# Antibody edits against a cyanobacterial phosphatase family protein

A tryptophan on a short helical stretch, next to an isoleucine-rich loop, marks this site on a low molecular weight phosphatase family protein from Cyanophyceae. The binder is an antibody Fv. Its residues are labelled VH or VL and numbered sequentially along each chain. Every structure and outcome here is computed, and none is measured.

Target: MKKVLFLCTGNYFRSRFAELLFNDLARKQGLEWEADSRGIALGRGIPTIGAISWFTIRKLQSQGVILPKTQRNPIQVNNEDFQTAEIIIAMNEAEHRPLMLKRFPEWVDKVEYWNIRDSHQGLPTIALRKLENNIIQLIERLASS

Starting Fv: VH: EVQLVQSGAEVKKPGESLKISCKGSGYTFTNYAIHWVRQAPGQRLEWMGSIKPYNGKTAYNQKFKDRFVFSLDTSVSTAYLQISSLKAEDTAVYYCARYDHLGMDYWGQGTTVTVSS VL: DIQMTQSPSSVSASVGDRVTITCSASQGIDGPLNWYQQKPGKAPKLLIYHASTLQSGVPSRFSGSGSGTDFTLTISSLQPEDFATYYCQYILKFPLTFGGGTKLEIK

This is the structural model for those sequences.
């Protein structure tokens, strides 16, 4: 089973959506891939409600993704996570490349950077729509190889 | 099976301090935030704030940020609310509640605090 | 901060009546609103989350609806054990504001 690692800063909103949607789609298509997600710098953002963003949960449910009633807390990324992943994707280059350079310099150039902005910028539904499209394209690329 | 058990009633004088405990059982304590809610006699519920056991992060309602301190002891699955420099207006029932990503699904029984001279 | 206004502040009704309680947000909140029941001398109890979903173990006579700024809690056939105060709560952003409460009295 090959692993995709999705990263955002807090592992609360963007990377959680990516993980859960990817795993739902990969499972439904029988792909030999699974995703996990981590935060690059837990605790940097504003205080959050619960273990996962309401917007993430709502969007996934609207797409028919069946979710467990309990959701794990955000998890801080470590070197073992990087070492076991075949593909490493960070949600936003402008935000995450500097964090990666400071905290994990040996990995900064081994990460694929996307352009998905954080929800605290006021437009979470737009961010999730763009992220959904990126996840679908990733699934299609992995399925056709 | 999920339970939150709070410490007993307190009768205090103005200027004193107190610390209310809230012990969780029947679940993995560090997986859920603990929220604190106040209810003065005959009044509405007031959200005071929250603390996350997995990272210690707090969020306070602005009304309660000066004399009210949330803390944890994860080794005994317990959250604490400390109130310093007690005033008569602090007379209320104080609740703790577990927050799963849907809401405050389990509540403690409440701790009655009476502040009188 | 979002303000939550509940109405009525109290209502008196008979067993078997249909009761509707409203909660209005000071601006649109798109569904992240919960309802709680509190009986005298007891802690509140989650009834409905995300405006319309019943918490496990809540009788089907309770229902919730609404979106934007206006939300309702309905009890389709009032029972004696439904005597309580009902609170709505905004849950999207801090502070997690409660409404003022609606006291339901059984005639």
């Amino acid at each position: 089973m090959k692993k995709v690692l999705f990263l955002c800063t807090g592992n609360y909103f963007r990377s959680r959506f990516a993980e859960l949607l990817f795993n739902d789609l990969a499972r439904k298509q029988g792909l030999e891939w699974e995703a996990d997600s981590r935060g690059i710098a837990l605790g940097r953002g504003i205080p959050t409600i619960g273990a996962i963003s309401w917007f993430t949960i709502r969007k996934l449910q609207s797409q028919g993704v069946i979710l467990p009633k309990t959701q794990r807390n955000p998890i801080q990324v470590n070197n073992e996570d990087f070492q076991t992943a075949e593909i490493i994707i960070a949600m936003n280059e402008a935000e995450h490349r500097p964090l990666m350079l400071k905290r994990f310099p040996e990995w900064v150039d081994k990460v694929e950077y996307w352009n998905i902005r954080d929800s605290h910028q006021g437009l979470p539904t737009i961010a999730l729509r763009k992220l959904e499209n990126n996840i679908i394209q990733l699934i299609e690329r992995l399925a056709s190889s | 099976e999920v339970q939150l058990v709070q410490s007993g009633a307190e009768v205090k004088k103005p200027g004193e301090s107190l610390k209310i405990s809230c012990k969780g059982s029947g679940y993995t304590f560090t997986n859920y935030a603990i929220h604190w809610v106040r209810q003065a006699p005959g009044q509405r519920l007031e959200w005071m704030g929250s603390i996350k056991p997995y990272n210690g992060k707090t969020a306070y309602n602005q009304k309660f940020k000066d004399r009210f301190v949330f803390s944890l002891d994860t080794s005994v699955s317990t959250a604490y609310l400390q109130i310093s420099s007690l005033k008569a207006e602090d007379t209320a029932v104080y609740y703790c509640a577990r927050y799963d990503h849907l809401g405050m699904d389990y509540w403690g029984q409440g701790t009655t605090v009476t502040v009188s001279s | 901060d979002i303000q939550m206004t509940q109405s009525p502040s109290s209502v008196s009704a008979s067993v078997g009546d249909r009761v509707t309680i409203t909660c209005s947000a000071s601006q649109g909140i798109d569904g992240p609103l919960n309802w709680y029941q509190q009986k005298p001398g007891k802690a509140p109890k989650l009834l409905i989350y995300h405006a319309s979903t019943l918490q496990s173990g809540v009788p089907s006579r309770f229902s919730g609806s609404g979106s934007g700024t206006d939300f309702t809690l309905t009890i389709s056939s009032l029972q004696p054990e439904d005597f309580a105060t009902y609170y709505c709560q905004y849950i999207l952003k801090f502070p997690l504001t409660f409404g003022g409460g609606t006291k339901l009295e059984i005639k």

## Design 1: VH K52S

VH Lys52, in CDR-H2, hydrogen-bonds to target Thr48 and to the backbone of Thr48 and Gly50. With serine here, the design scores far below the start, and the edit is dropped. No reliable binding mode emerges, probably because serine is too short to reach the loop.

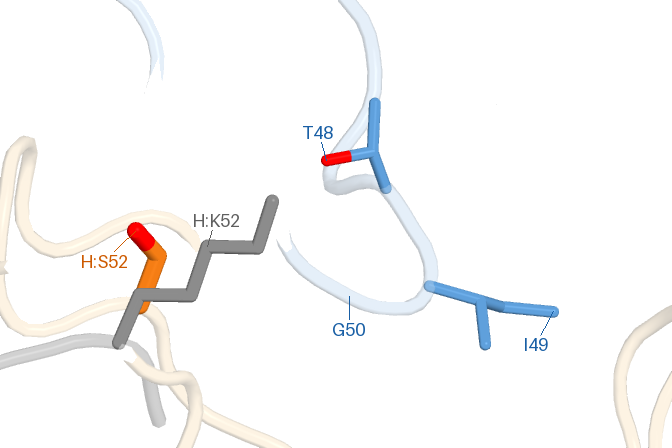
VH K52S beside Thr48, Ile49 and Gly50, with the old side chain gray, the new one orange and target residues blue. Each close-up shows one of several predicted models, with close polar atoms joined by dashes; the text follows the consensus of the predictions, so the two can differ.

## Design 2: VL F94L

VL Phe94, in CDR-L3, lies against target Pro47, Thr48 and Ile49. Leucine scores far below the start and is discarded. The Fv's placement becomes uncertain, which suggests that a smaller greasy group cannot replace the ring's broad face.

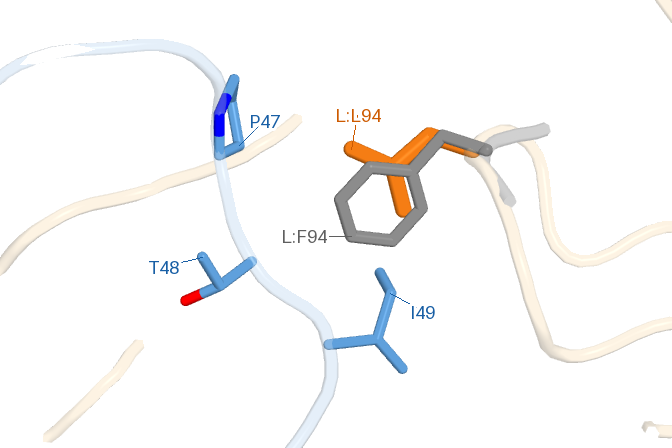
VL F94L near target Pro47, Thr48 and Ile49.

## Design 3: VL K93F

The neighbouring VL Lys93 only grazes target Ile49. Phenylalanine scores far below the start, so lysine stays. No dependable complex is predicted, and the loss of so faint a contact does not explain why.

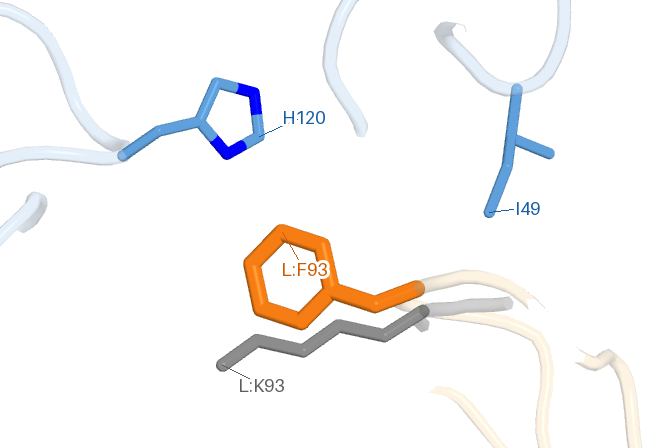
VL K93F with target Ile49 and His120.

## Design 4: VL L92I

VL Leu92 rests on the target's helical Trp54 and Phe55. Its isomer scores below the start and is not kept. The docking is again uncertain. Isoleucine branches closer to the backbone and may fit this aromatic pair less well.

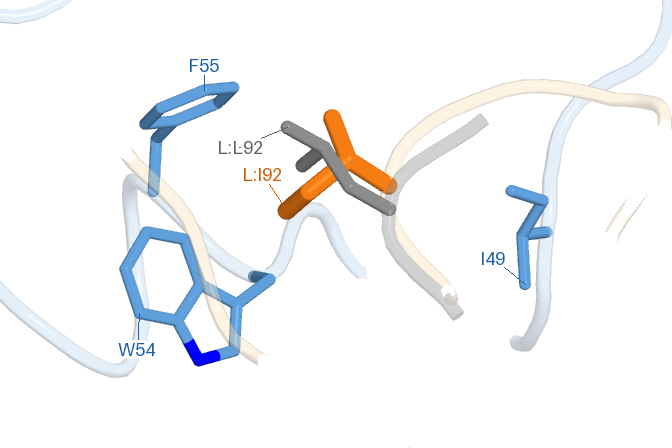
VL L92I with target Ile49, Trp54 and Phe55.

## Design 5: VH K57Q

VH Lys57, in CDR-H2, touches target Gly43 and hydrogen-bonds to its backbone. Glutamine scores above the start, making this the best design so far. It lies against Pro47 and bonds to the Thr48 backbone instead, so the shorter, neutral amide seems well suited to this part of the loop.

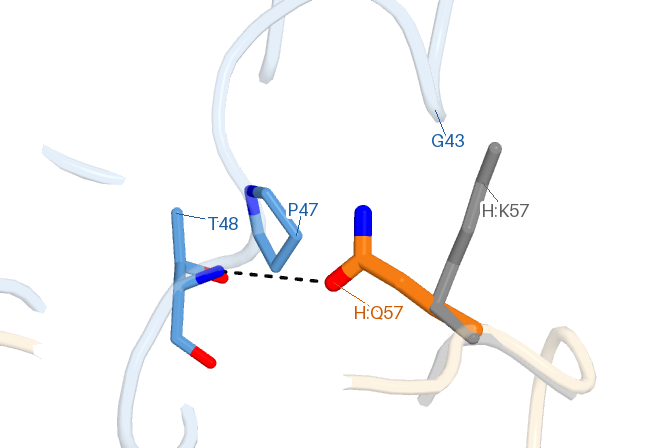
VH K57Q with target Gly43, Pro47 and Thr48.

## Design 6: VH H101N

In design 5, VH His101 of CDR-H3 just brushes target Lys69. Asparagine scores above that design and is carried forward. It hydrogen-bonds to the backbone of Ala51 and Ile52, while VH Leu102 gains contact with Lys69. A compact amide probably meets this backbone more easily than a ring does.

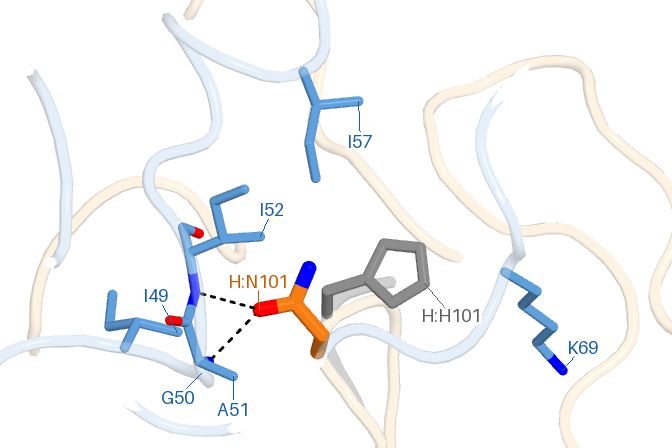
VH H101N among target Ile49 to Ile52, Ile57 and Lys69.

## Design 7: VL D30F

VL Asp30, in CDR-L1, forms a salt bridge with target Arg58. Phenylalanine scores about level with the best design so far, and aspartate is retained. The ring only skims Trp54, so the lost bridge appears to contribute little, as is common for exposed charge pairs.

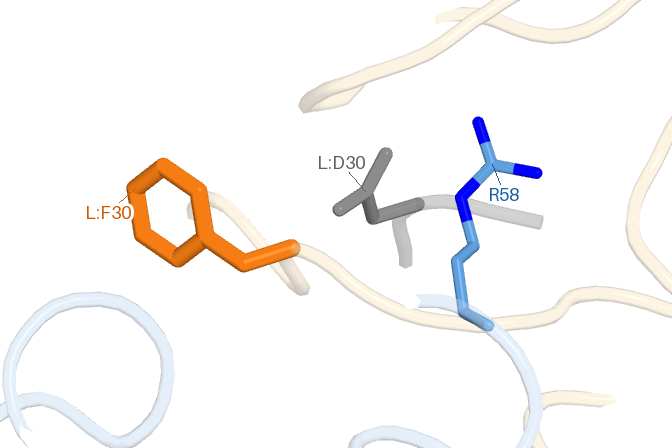
VL D30F beside target Arg58.

## Design 8: VH M104F

VH Met104, in CDR-H3, makes no lasting contact with the target. The phenylalanine version scores above design 6 and replaces it.

The ring makes no lasting contact either, but other residues shift. VH Asn31 meets target Thr70, and VH Leu102 moves from Lys69 to Ile57. VH Asn101 trades its Ile52 hydrogen bond for packing there, and VH Tyr54 leaves Pro74. The benefit is probably indirect, perhaps through support of CDR-H3.

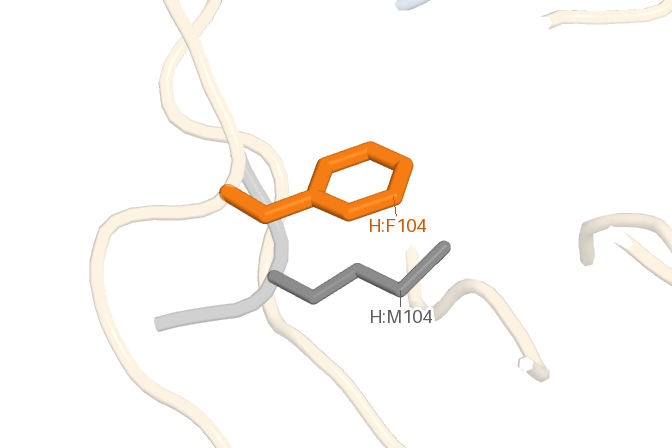
VH M104F, with no target residue close enough to draw.

## Design 9: VH N101H

VH Asn101 now bonds to the target's Ala51 backbone and sits against Ile52. Restoring histidine gives a design that scores far below the best so far, so asparagine remains. Histidine contacts Ile57 and Gln71 instead, and VH Leu102 loses Ile57. Together with design 6, this points to the value of the backbone hydrogen bond.

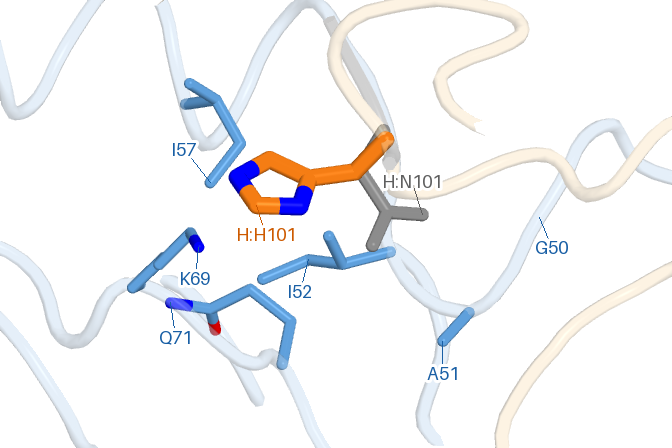
VH N101H with target Gly50 to Ile52, Ile57, Lys69 and Gln71.

## Design 10: VH T30R and VL H50L

VH Thr30, in CDR-H1, bonds through its backbone to target Asn73. VL His50, in CDR-L2, both touches and hydrogen-bonds to target Trp54. The pair scores below design 8, and neither edit is kept.

Arginine hardly reaches Asn73, leucine keeps only the packing on Trp54, and VH Asn31 and Tyr32 lose their packing on Thr70. The missing hydrogen bonds may matter, but the two edits cannot be separated.

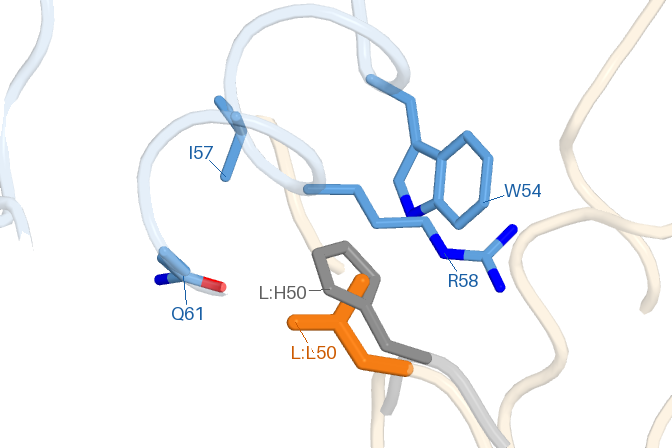
VL H50L with target Trp54, Ile57, Arg58 and Gln61.

## Design 11: VL F94E

VL Phe94 still covers target Pro47, Thr48 and Ile49. Glutamate scores far below the best design so far and is rejected. As with leucine, no trustworthy complex results. Both lack the aromatic face, and glutamate would also put charge against a largely nonpolar patch.

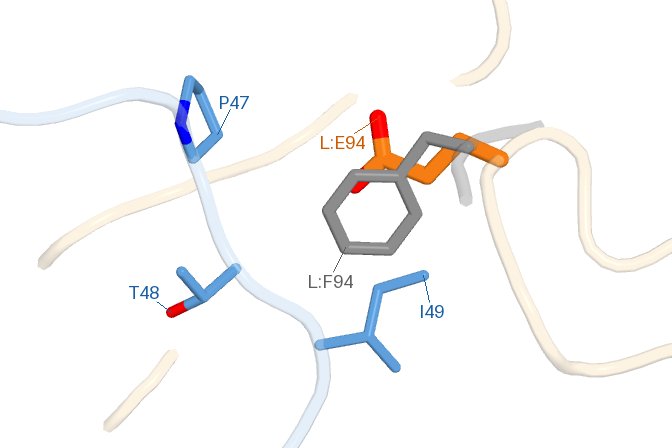
VL F94E near target Pro47, Thr48 and Ile49.

## Design 12: VH Y32N

VH Tyr32, in CDR-H1, leans on target Thr70 and hydrogen-bonds to it. Asparagine scores about the same as design 8, which stands. The new side chain has no persistent target contact, while VH Ala59 picks up Pro47. The Thr70 contact seems dispensable, or else is offset by that gain.

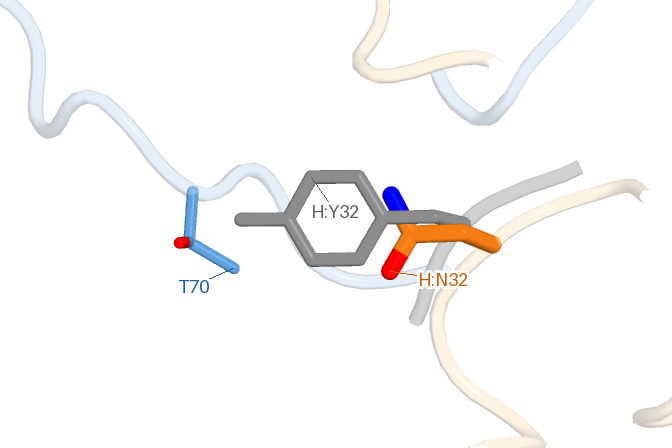
VH Y32N beside target Thr70.

## Design 13: VH Y54W and VL K93R

VH Tyr54, in CDR-H2, rests on target Asn73, and VL Lys93 grazes target Ile49. This combination scores below the best design so far and is set aside.

Tryptophan spreads over Gly50, Ala51, Asn73 and Pro74, while arginine still only grazes Ile49. VH His35 and Asn101 gain bonds to the target backbone, but VH Lys52 loses its Gly50 bond, VH Thr30 its Asn73 bond and VH Asn31 its Thr70 contact. The larger ring may displace useful neighbours, though neither edit is tested alone.

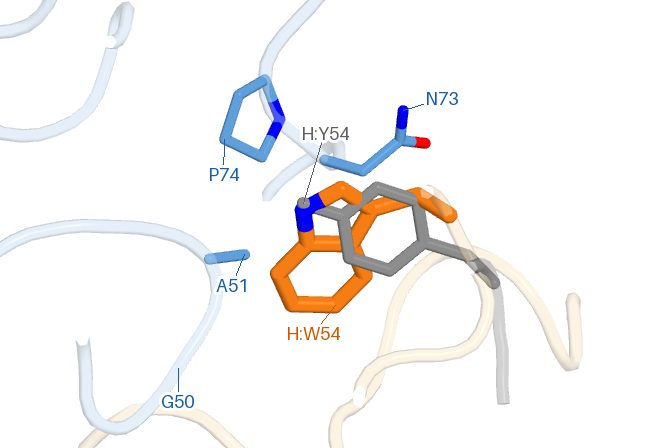
VH Y54W with target Gly50, Ala51, Asn73 and Pro74.

## Design 14: VH Y99F and VH L102Y

In CDR-H3, VH Tyr99 lies on target Ile49 and Gly50, and VH Leu102 on target Ile57. Together the edits score above design 8, and both are carried forward.

Each new residue keeps the same partners, while VH Asn31 and Tyr32 stop packing on Thr70. The contacts do not explain the gain. Removing a hydroxyl beside Ile49 or covering Ile57 with a ring could each help.

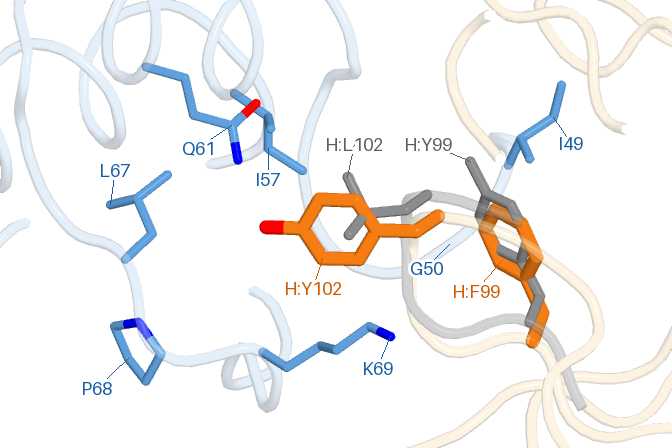
VH Y99F and L102Y with target Ile49, Gly50, Ile57, Gln61 and Leu67 to Lys69.

## Design 15: VH K52R and VL Y49R

VH Lys52 hydrogen-bonds to target Thr48 and Gly50, while framework residue VL Tyr49 lightly touches target Lys69. With two arginines, the design scores below design 14, and both edits are dropped.

VH Arg52 bonds to Thr48, Asn73 and the Gly50 backbone but loses the Thr48 backbone. VL Arg49 has no stable contact. Either the changed bonding or added positive charge near Lys69 could be responsible.

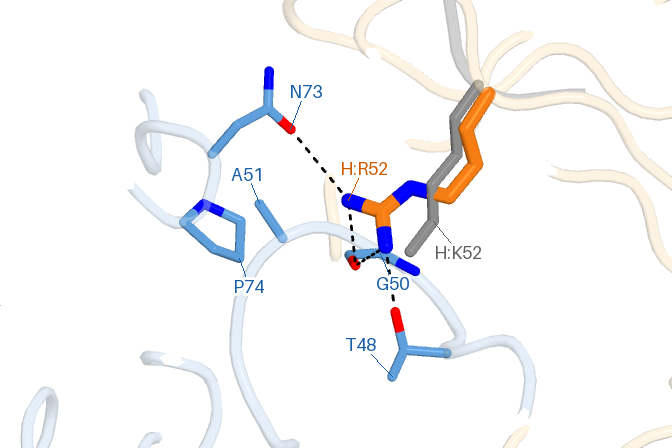
VH K52R with target Thr48, Gly50, Ala51, Asn73 and Pro74.

## The best design

Design 14 is the best overall and scores far above the start, with a confidently predicted interface. It carries VH K57Q, Y99F, H101N, L102Y and M104F, with VL unchanged.

Final Fv: VH: EVQLVQSGAEVKKPGESLKISCKGSGYTFTNYAIHWVRQAPGQRLEWMGSIKPYNGQTAYNQKFKDRFVFSLDTSVSTAYLQISSLKAEDTAVYYCARFDNYGFDYWGQGTTVTVSS VL: DIQMTQSPSSVSASVGDRVTITCSASQGIDGPLNWYQQKPGKAPKLLIYHASTLQSGVPSRFSGSGSGTDFTLTISSLQPEDFATYYCQYILKFPLTFGGGTKLEIK

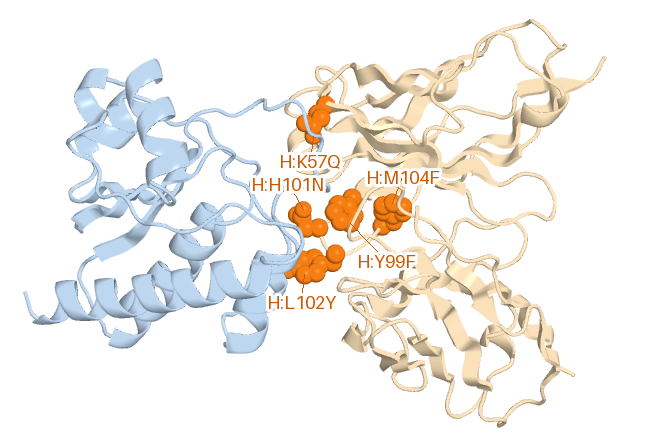
The final complex, with the target pale blue, the binder pale orange and the changed side chains as orange spheres.

## What this target wants

The predictions favor a binder that grips the target loop from Pro47 to Ile52 in two ways. Polar side chains bond to its backbone: lysine at VH 52, glutamine at VH 57 and asparagine at VH 101. Nonpolar ones cover Ile49, namely VL Phe94, VL Leu96 and VH Phe99.

On the helix, the favored design holds Trp54 with VL Pro32, His50 and Leu92, and covers Ile57 with VH Tyr102. VH Phe99 and Tyr102 are supported only as a pair. Away from the target, phenylalanine is preferred to methionine at VH 104. The contacts with target Arg58 and Thr70 appear more negotiable.

The predictions argue against serine at VH 52, histidine at VH 101, isoleucine at VL 92, phenylalanine at VL 93, and leucine or glutamate at VL 94.